The binder, a nanobody, covers a surface of the Schizosaccharomyces ribonuclease P protein subunit rpr2 made up of several strands and the neighboring helices and loops. Aromatic and aliphatic side chains lie there among many charged ones.

Target sequence: MSTKSKDQHARVSYLYQASQLLFRNVQEPTLSRHYISTAKDVSQKSVMRIHPDIKRTICKGCNSLLVPGKSCSIRFEEPSRKNPSIDRVLWICKKCAFKKRFSDKSC

Starting nanobody: QVQLVESGGGLVQAGGSLRLSCAASGRTSSLNLMGWFRQAPGKEREFVAVVWSLLASTDYAHSVKGRFTISRDNAKNTVYLQMNSLKPEDTAVYYCAVFIFPSEYDMYFYWGQGTQVTVSS

In silico complex, binder last:
Amino acid sequence: MSTKSKDQHARVSYLYQASQLLFRNVQEPTLSRHYISTAKDVSQKSVMRIHPDIKRTICKGCNSLLVPGKSCSIRFEEPSRKNPSIDRVLWICKKCAFKKRFSDKSC
Amino acid sequence: QVQLVESGGGLVQAGGSLRLSCAASGRTSSLNLMGWFRQAPGKEREFVAVVWSLLASTDYAHSVKGRFTISRDNAKNTVYLQMNSLKPEDTAVYYCAVFIFPSEYDMYFYWGQGTQVTVSS
């Protein structure tokens, strides 16, 4: 990994951390989304990977941090006799309605 | 795979308190997000509370804010739900849940068998 790549990785990490603080502590969701958008742009140009758990907490539709009860709602779908376990829990972005679906893997 | 065992349910008088526990075992290295759901008789299972270790964040359903507190012991992979000022409307089976993200396109959850909480008036 080159020195330039290490600098860009540090910048992406900083932007993501700042976006978390802006959303949760400062309550500035618009600026938080901007920082996430910038972090994605930097990571794409440098072909670098954001930590998977961080990347998956970002709404693909609007770059909001997905925080249950604040930026997204959780919907629980009861199983049906014809479709008993598919897409049982949804996280729904409150800004743009993008949905993340979680599959039941219990037993 | 992840196994979840809930405990701490029971019968309690309105205004009382209970503390639920959920111990996670098995493949626990990816357990960054744990929470609680509940299902009252004749109703759909609903979200109660969640805790994020990675984001240092907690969140609650509106119906329980100010009364319930979720916490987590990361060393034991155990999540707790402290329930205060209980109301008969809190009567339900409470389920512990874990959300994991094994890949960009795979999002899974696990839940346990549930623990009954009954709040008498």
């Amino acid at each position: 990994m080159s020195t330039k790549s290490k600098d860009q990785h540090a910048r992406v990490s900083y932007l993501y951390q700042a976006s978390q603080l802006l959303f949760r502590n400062v309550q500035e969701p618009t600026l938080s989304r901007h920082y996430i958008s910038t972090a994605k742009d930097v990571s794409q140009k440098s072909v670098m990977r954001i930590h998977p758990d961080i990347k998956r907490t970002i709404c693909k539709g609007c770059n909001s941090l997905l925080v249950p009860g604040k930026s997204c709602s959780i919907r629980f779908e009861e199983p049906s006799r014809k479709n008993p376990s598919i897409d049982r829990v949804l996280w729904i972005c409150k800004k743009c309605a993008f949905k993340k679906r979680f599959s039941d893997k219990s037993c | 795979q992840v196994q979840l065992v809930e405990s701490g349910g029971g019968l309690v008088q309105a205004g009382g308190s209970l503390r639920l526990s959920c111990a996670a075992s098995g493949r626990t290295s990816s357990l960054n997000l744990m929470g609680w759901f509940r299902q009252a008789p004749g109703k759909e299972r609903e979200f109660v509370a969640v805790v994020w270790s990675l984001l240092a964040s907690t969140d609650y359903a509106h119906s329980v804010k100010g009364r319930f507190t979720i916490s987590r012991d990361n060393a034991k992979n155990t999540v707790y739900l402290q329930m205060n000022s209980l109301k008969p409307e809190d009567t339900a089976v409470y389920y512990c849940a874990v959300f994991i993200f094994p890949s960009e396109y795979d999002m899974y959850f696990y839940w346990g068998q549930g623990t009954q909480v009954t709040v008498s008036s």

Residues are numbered sequentially along each chain, without an antibody numbering scheme. All structures and outcomes here are computed predictions, untested by experiment. Each mutant carries substitutions in the nanobody and is compared with the template, the best design so far.

## Mutant 1: F99N

F99, in CDR3, rests against the target's V89, W91 and F102. What happens with an asparagine there?

Predicted affinity decreases sharply, and no reliable binding mode emerges. A small polar amide is probably a poor partner for this hydrophobic patch.

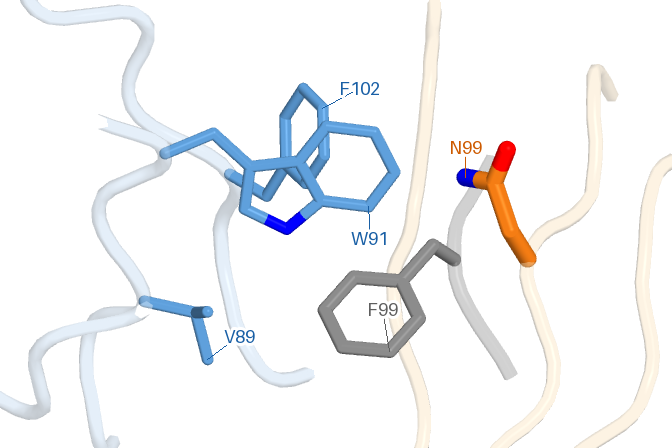
F99N beside V89, W91 and F102, with the old side chain gray, the new one orange and target residues blue. The close-ups each come from a single predicted structure, whose polar contacts are dashed; a bond that most other predictions lack is treated as absent in the text.

## Mutant 2: F101H

F101, in CDR3, contacts the target's R56, W91 and F102, and has a backbone hydrogen bond with R56. How does histidine compare?

Computed binding is about the same. H101 keeps the R56 interactions and trades the two aromatic contacts for a hydrogen bond to target K100, while binder D59 gains a salt bridge to target R24. Gains and losses may cancel.

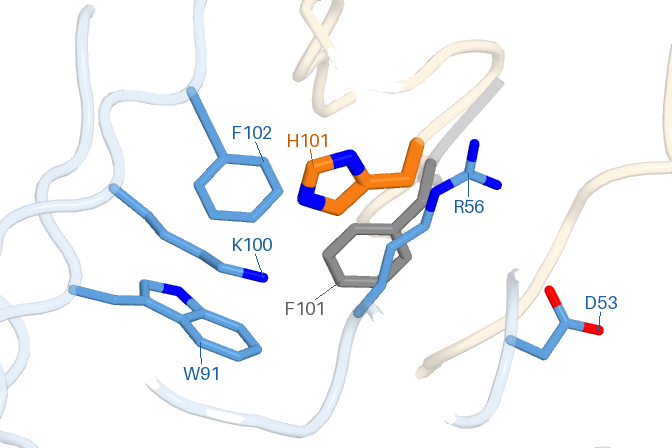
F101H with target D53, R56, W91, K100 and F102.

## Mutant 3: L33I

L33, in CDR1, leans on target W91. Does moving its branch point matter?

The substitution is predicted to be harmless, with no real gain. I33 also meets W91, suggesting that either aliphatic shape serves.

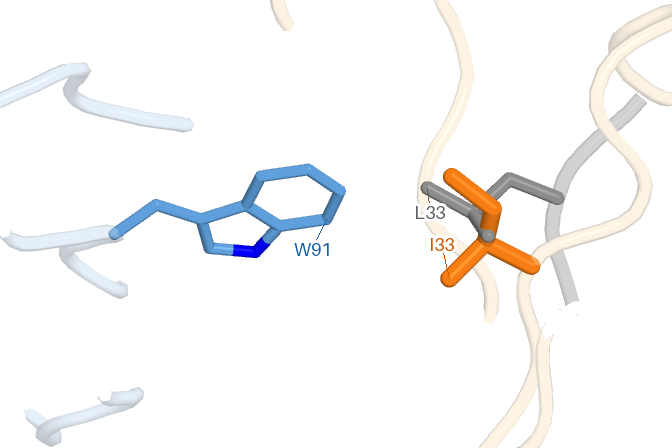
L33I next to target W91.

## Mutant 4: Y108F

Y108, in CDR3, lies against the target's S103 and K105. What does removing its hydroxyl do?

Predicted affinity hardly changes. F108 retains only the K105 contact, so the hydroxyl and the S103 contact seem to contribute little.

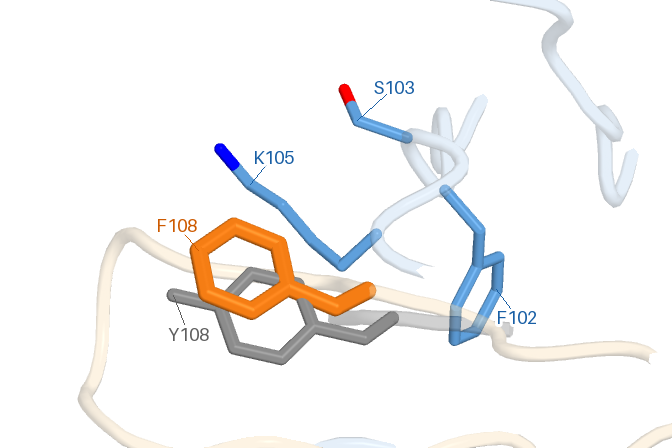
Y108F with target F102, S103 and K105.

## Mutant 5: S103W

The binder's S103, in CDR3, has a backbone hydrogen bond with target R56. How does tryptophan fare here?

Computed binding goes down, and the nanobody's placement becomes uncertain. The bulky indole may crowd the loop against the target.

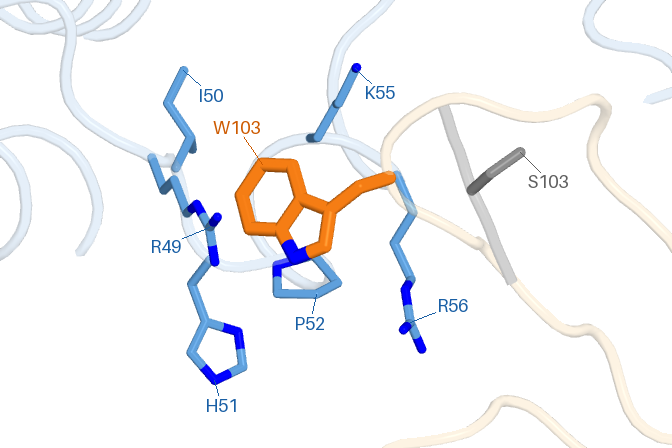
S103W near target R49, P52, K55 and R56.

## Mutant 6: F99Y+F101T+F109L+Y110R

F99 and F101 share the target's W91 and F102. F109 contacts target R88, V89 and F102 through D104, and pairs its backbone with S103 and K105; Y110 also touches K105. What follows from changing all four CDR3 rings?

This mutant is predicted to bind more weakly, with no dependable pose. Lost hydrophobic packing or an arginine near target K105 could be responsible, but the effects cannot be separated.

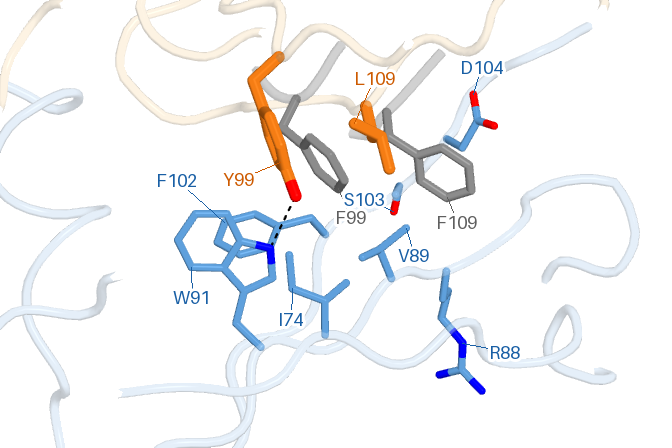
F109L and F99Y with target V89, W91 and F102.

## Mutant 7: V50L+F101N+Y108N

V50, in CDR2, touches target P68. F101 meets target R56, W91 and F102, and Y108 meets S103 and K105. What comes of one longer aliphatic side chain and two amides?

Predicted affinity increases, and this mutant becomes the template. The nanobody shifts: L50 reaches target W91 as well as P68, N101 contacts P52 and R56 and hydrogen bonds to D53, and N108 keeps K105. Binder D59 also forms a salt bridge with target R24. Leucine may take over covering W91 while asparagine suits the polar helix, though no substitution can claim the credit alone.

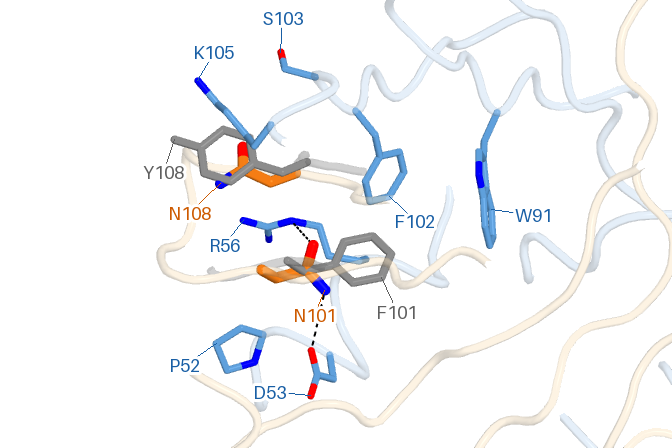
F101N and Y108N with target P52, D53, R56 and K105.

## Mutant 8: L54W+S57D+S103D+D106E

In CDR2, L54 contacts target I54 and S57 grazes R24. In CDR3, S103 has its backbone bond with target R56, which D106 only brushes. What is the effect of more bulk and negative charge?

Computed binding falls steeply. W54 touches target D53, I54 and T57, and D57 forms a salt bridge with R24, but D103 makes only glancing contact and E106 nothing lasting. Binder N32 and N101 lose their hydrogen bonds to target D53, and binder E104 its salt bridge to K55. These losses probably outweigh the new contacts.

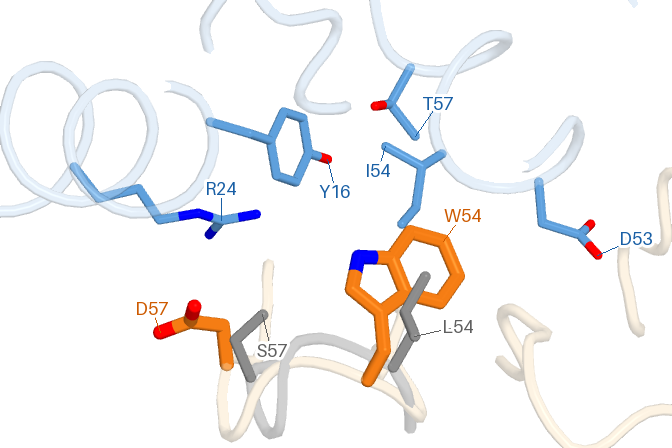
L54W and S57D with target R24, D53, I54 and T57.

## Mutant 9: F99L

F99 still sits on the target's V89, W91 and F102. How does a smaller nonpolar side chain do?

Leucine is predicted to be very harmful in this template, leaving no well-defined complex. With the surrounding residues as they are, it may fill the space too poorly.

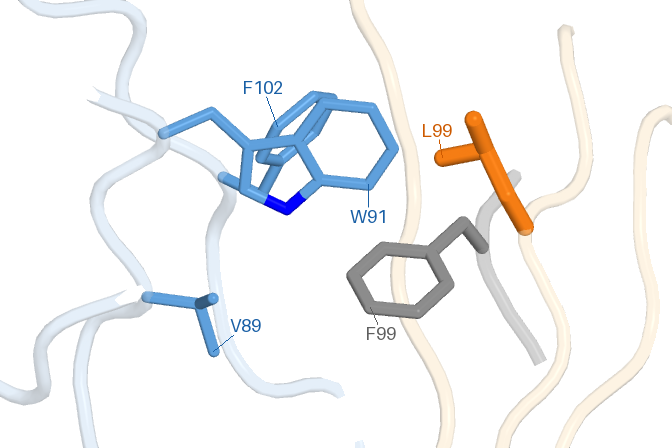
F99L facing target V89, W91 and F102.

## Mutant 10: L54R+Y105M+D106S

L54 rests on target I54, while Y105 and D106 in CDR3 only skim target R56. What happens when all three change?

The mutant is predicted to bind far more weakly, and its pose is unresolved. Adding a positive charge and removing a negative one may be unfavorable near this basic helix, but no single cause is isolated.

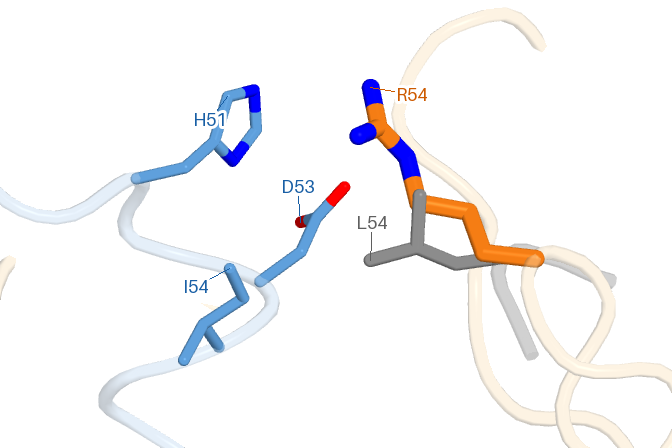
L54R near target H51, D53 and I54.

## Mutant 11: L55I+E104Y+M107A+N108L

L55, in CDR2, contacts target Y16 and Q20. E104 has a salt bridge with target K55 and a backbone bond with R56. M107 touches target R56, R101 and F102 and pairs with the S103 backbone, and N108 touches K105. How do these four substitutions fare together?

They are expected to enhance affinity, and all pass into the new template. Y104 spreads over target R49, I50, P52 and K55, hydrogen bonding to the backbone of the first two. I55 keeps its contacts, A107 loses only R101, and L108 makes little contact. The tyrosine's broad footprint may more than repay the lost salt bridge, although it is not tested alone.

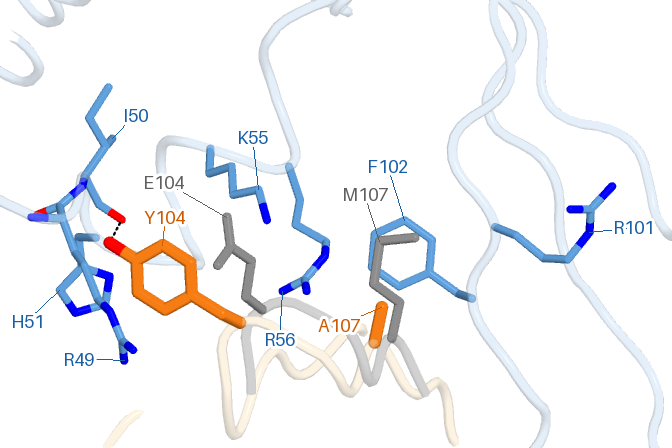
E104Y and M107A with target R49, I50, K55, R56 and F102.

## Mutant 12: F99W+Y105W+D106Y+F109Y

F99 contacts the target's V89, W91 and F102, and Y105 and D106 lightly touch R56. F109 lies among target D87 through V89 and F102 through D104. What does enlarging all four do?

Predicted affinity drops greatly, with no trustworthy pose. Overcrowding is plausible, but any of the four could be at fault.

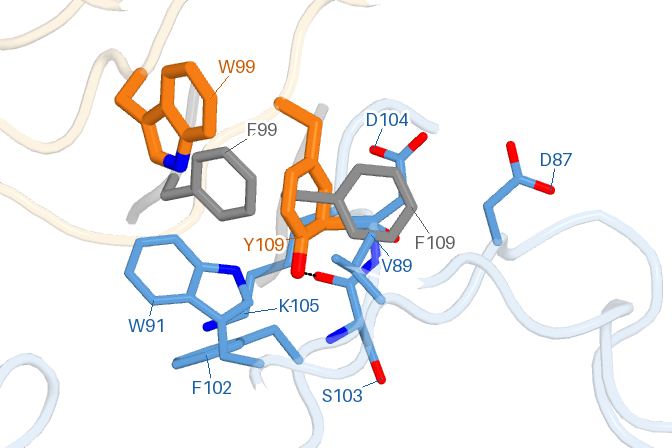
F109Y and F99W with target V89, W91, F102 and D104.

## Mutant 13: F99L+A107I+L108Q

F99 covers target V89, W91 and F102. A107 meets target R56 and F102 and pairs with the S103 backbone, while L108 has only faint contacts. What if position 99 shrinks while 107 grows and 108 turns polar?

Computed binding goes far down, and no convincing complex forms. A branched side chain at 107 might hinder backbone pairing, though this mutant alone cannot show that.

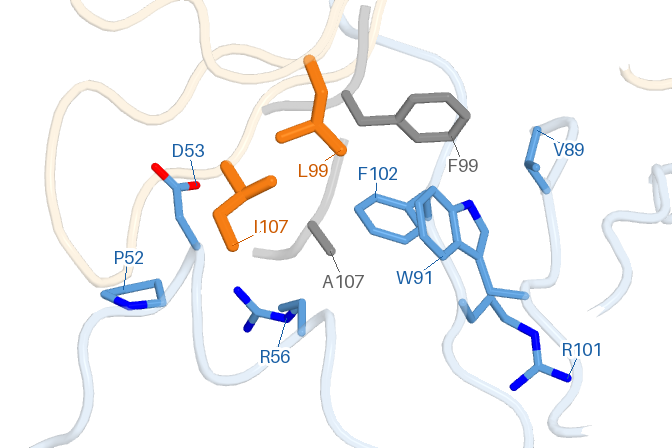
A107I and F99L, laid onto the template's pose, with target R56, W91 and F102.

## Mutant 14: F109Y

F109 nestles by target V89 and F102, with its backbone bonded to S103 and K105. What does one added hydroxyl do?

It is expected to reduce affinity severely, and the pose becomes unreliable. The site probably lacks room or a hydrogen-bond partner for the hydroxyl. This substitution could by itself account for the result of mutant 12.

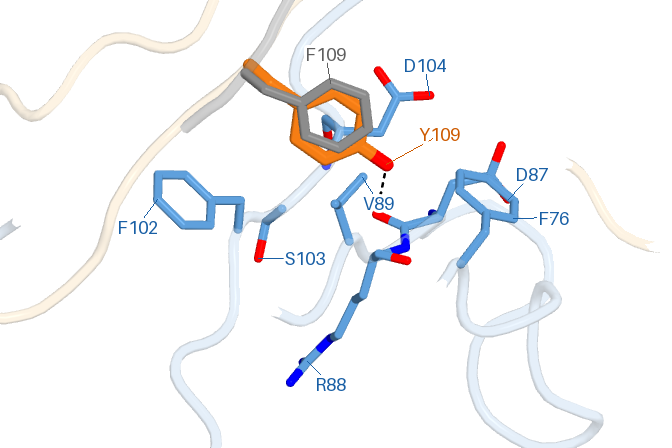
F109Y among target F76, V89, F102 and D104.

## Mutant 15: F99L

F99 retains its contacts with target V89, W91 and F102. How does leucine alone fare in the present template?

Here it is predicted to be helpful, and the mutant becomes the template. L99 contacts target R56 and F102, binder F109 now reaches W91, and binder L54 gains target Y16 and a backbone bond with Q17.

The reversal from mutant 9 must involve the substitutions from mutant 11; perhaps the smaller A107 lets the loop repack around leucine. The result also points to A107I, L108Q or both as the trouble in mutant 13.

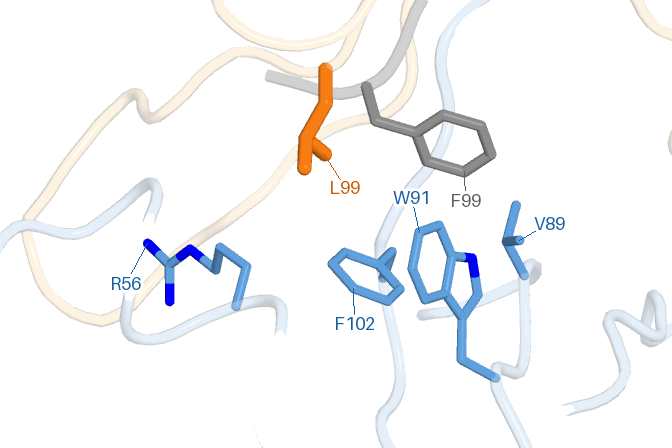
F99L with target R56, V89, W91 and F102.

## Mutant 16: I55L+T58L+Y105L+Y110D

In CDR2, I55 contacts target Y16 and Q20, and T58 grazes R24. Y105 skims target R49, K55 and R56, and Y110 lies on K105 and C107. What do three leucines and an aspartate bring?

Predicted affinity decreases markedly, with no settled binding mode. Earlier templates accommodate L55, so suspicion falls more on the others, including the loss of the Y110 ring.

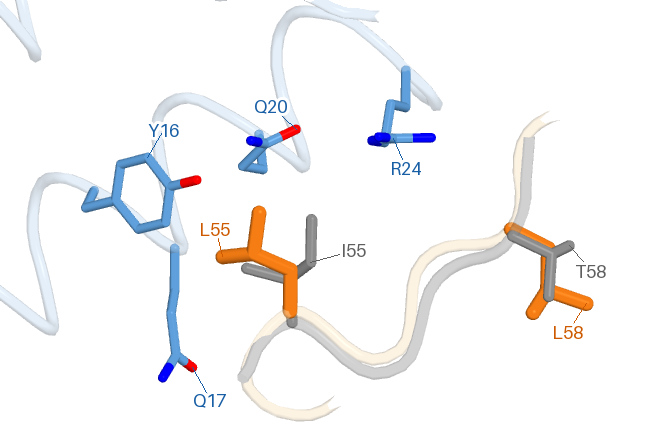
I55L and T58L, laid onto the template's pose, with target Y16, Q20 and R24.

## Mutant 17: L54I+L108N+F109Y

L54 contacts target Y16, Q17 and I54, and L108 now lies along target S103 through K105. F109 meets target V89, W91, F102 and D104 and keeps its backbone pairing. How does this combination perform?

It is predicted to bind much more weakly and cannot be placed with confidence. Given mutant 14, F109Y is the likeliest cause, though the other two may contribute.

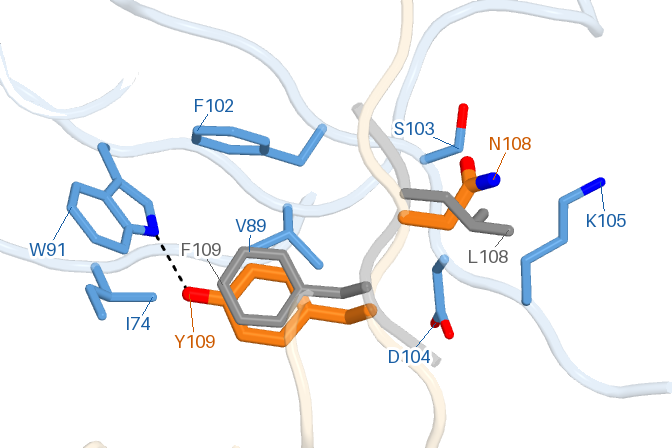
F109Y and L108N with target V89, W91, F102 and K105.

## What the target wants

The best design is mutant 15, carrying V50L+L55I+F99L+F101N+E104Y+M107A+Y108L. It has a confidently modelled interface and is predicted to bind far more tightly than the starting nanobody.

Final sequence: QVQLVESGGGLVQAGGSLRLSCAASGRTSSLNLMGWFRQAPGKEREFVALVWSLIASTDYAHSVKGRFTISRDNAKNTVYLQMNSLKPEDTAVYYCAVLINPSYYDALFYWGQGTQVTVSS

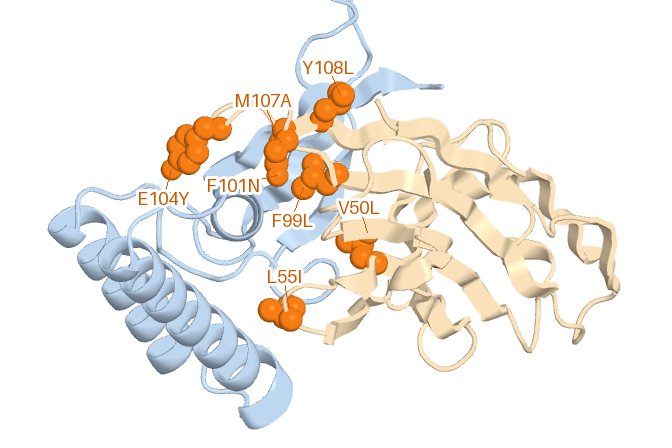
The final complex, with the target pale blue, the binder pale orange and side chains that differ from the start as orange spheres.

The predictions favor nonpolar cover for the target's strands. Binder L33, L50, W52, L99 and F109 gather around target V89, W91 and F102, while framework F37, F47 and W111 cover I74 and F76. Binder positions 107, 109 and 111 pair their backbones with the target's C-terminal stretch. Position 109 does best as phenylalanine, and the choice between phenylalanine and leucine at 99 depends on the other binder residues.

The target's helices suit mixed chemistry: aliphatic residues at binder 54 and 55 against Y16, an aspartate at 59 for R24, a hydrogen-bonding asparagine at 101 for D53 and R56, and a tyrosine at 104 across R49 and K55. The favored design also keeps 103 and 107 small. Several of these preferences rest on combined substitutions and are less certain.

The predictions argue against asparagine at binder 99, tryptophan at 103, tyrosine at 109, and new contacts that come at the expense of the existing network around target D53, K55 and R56.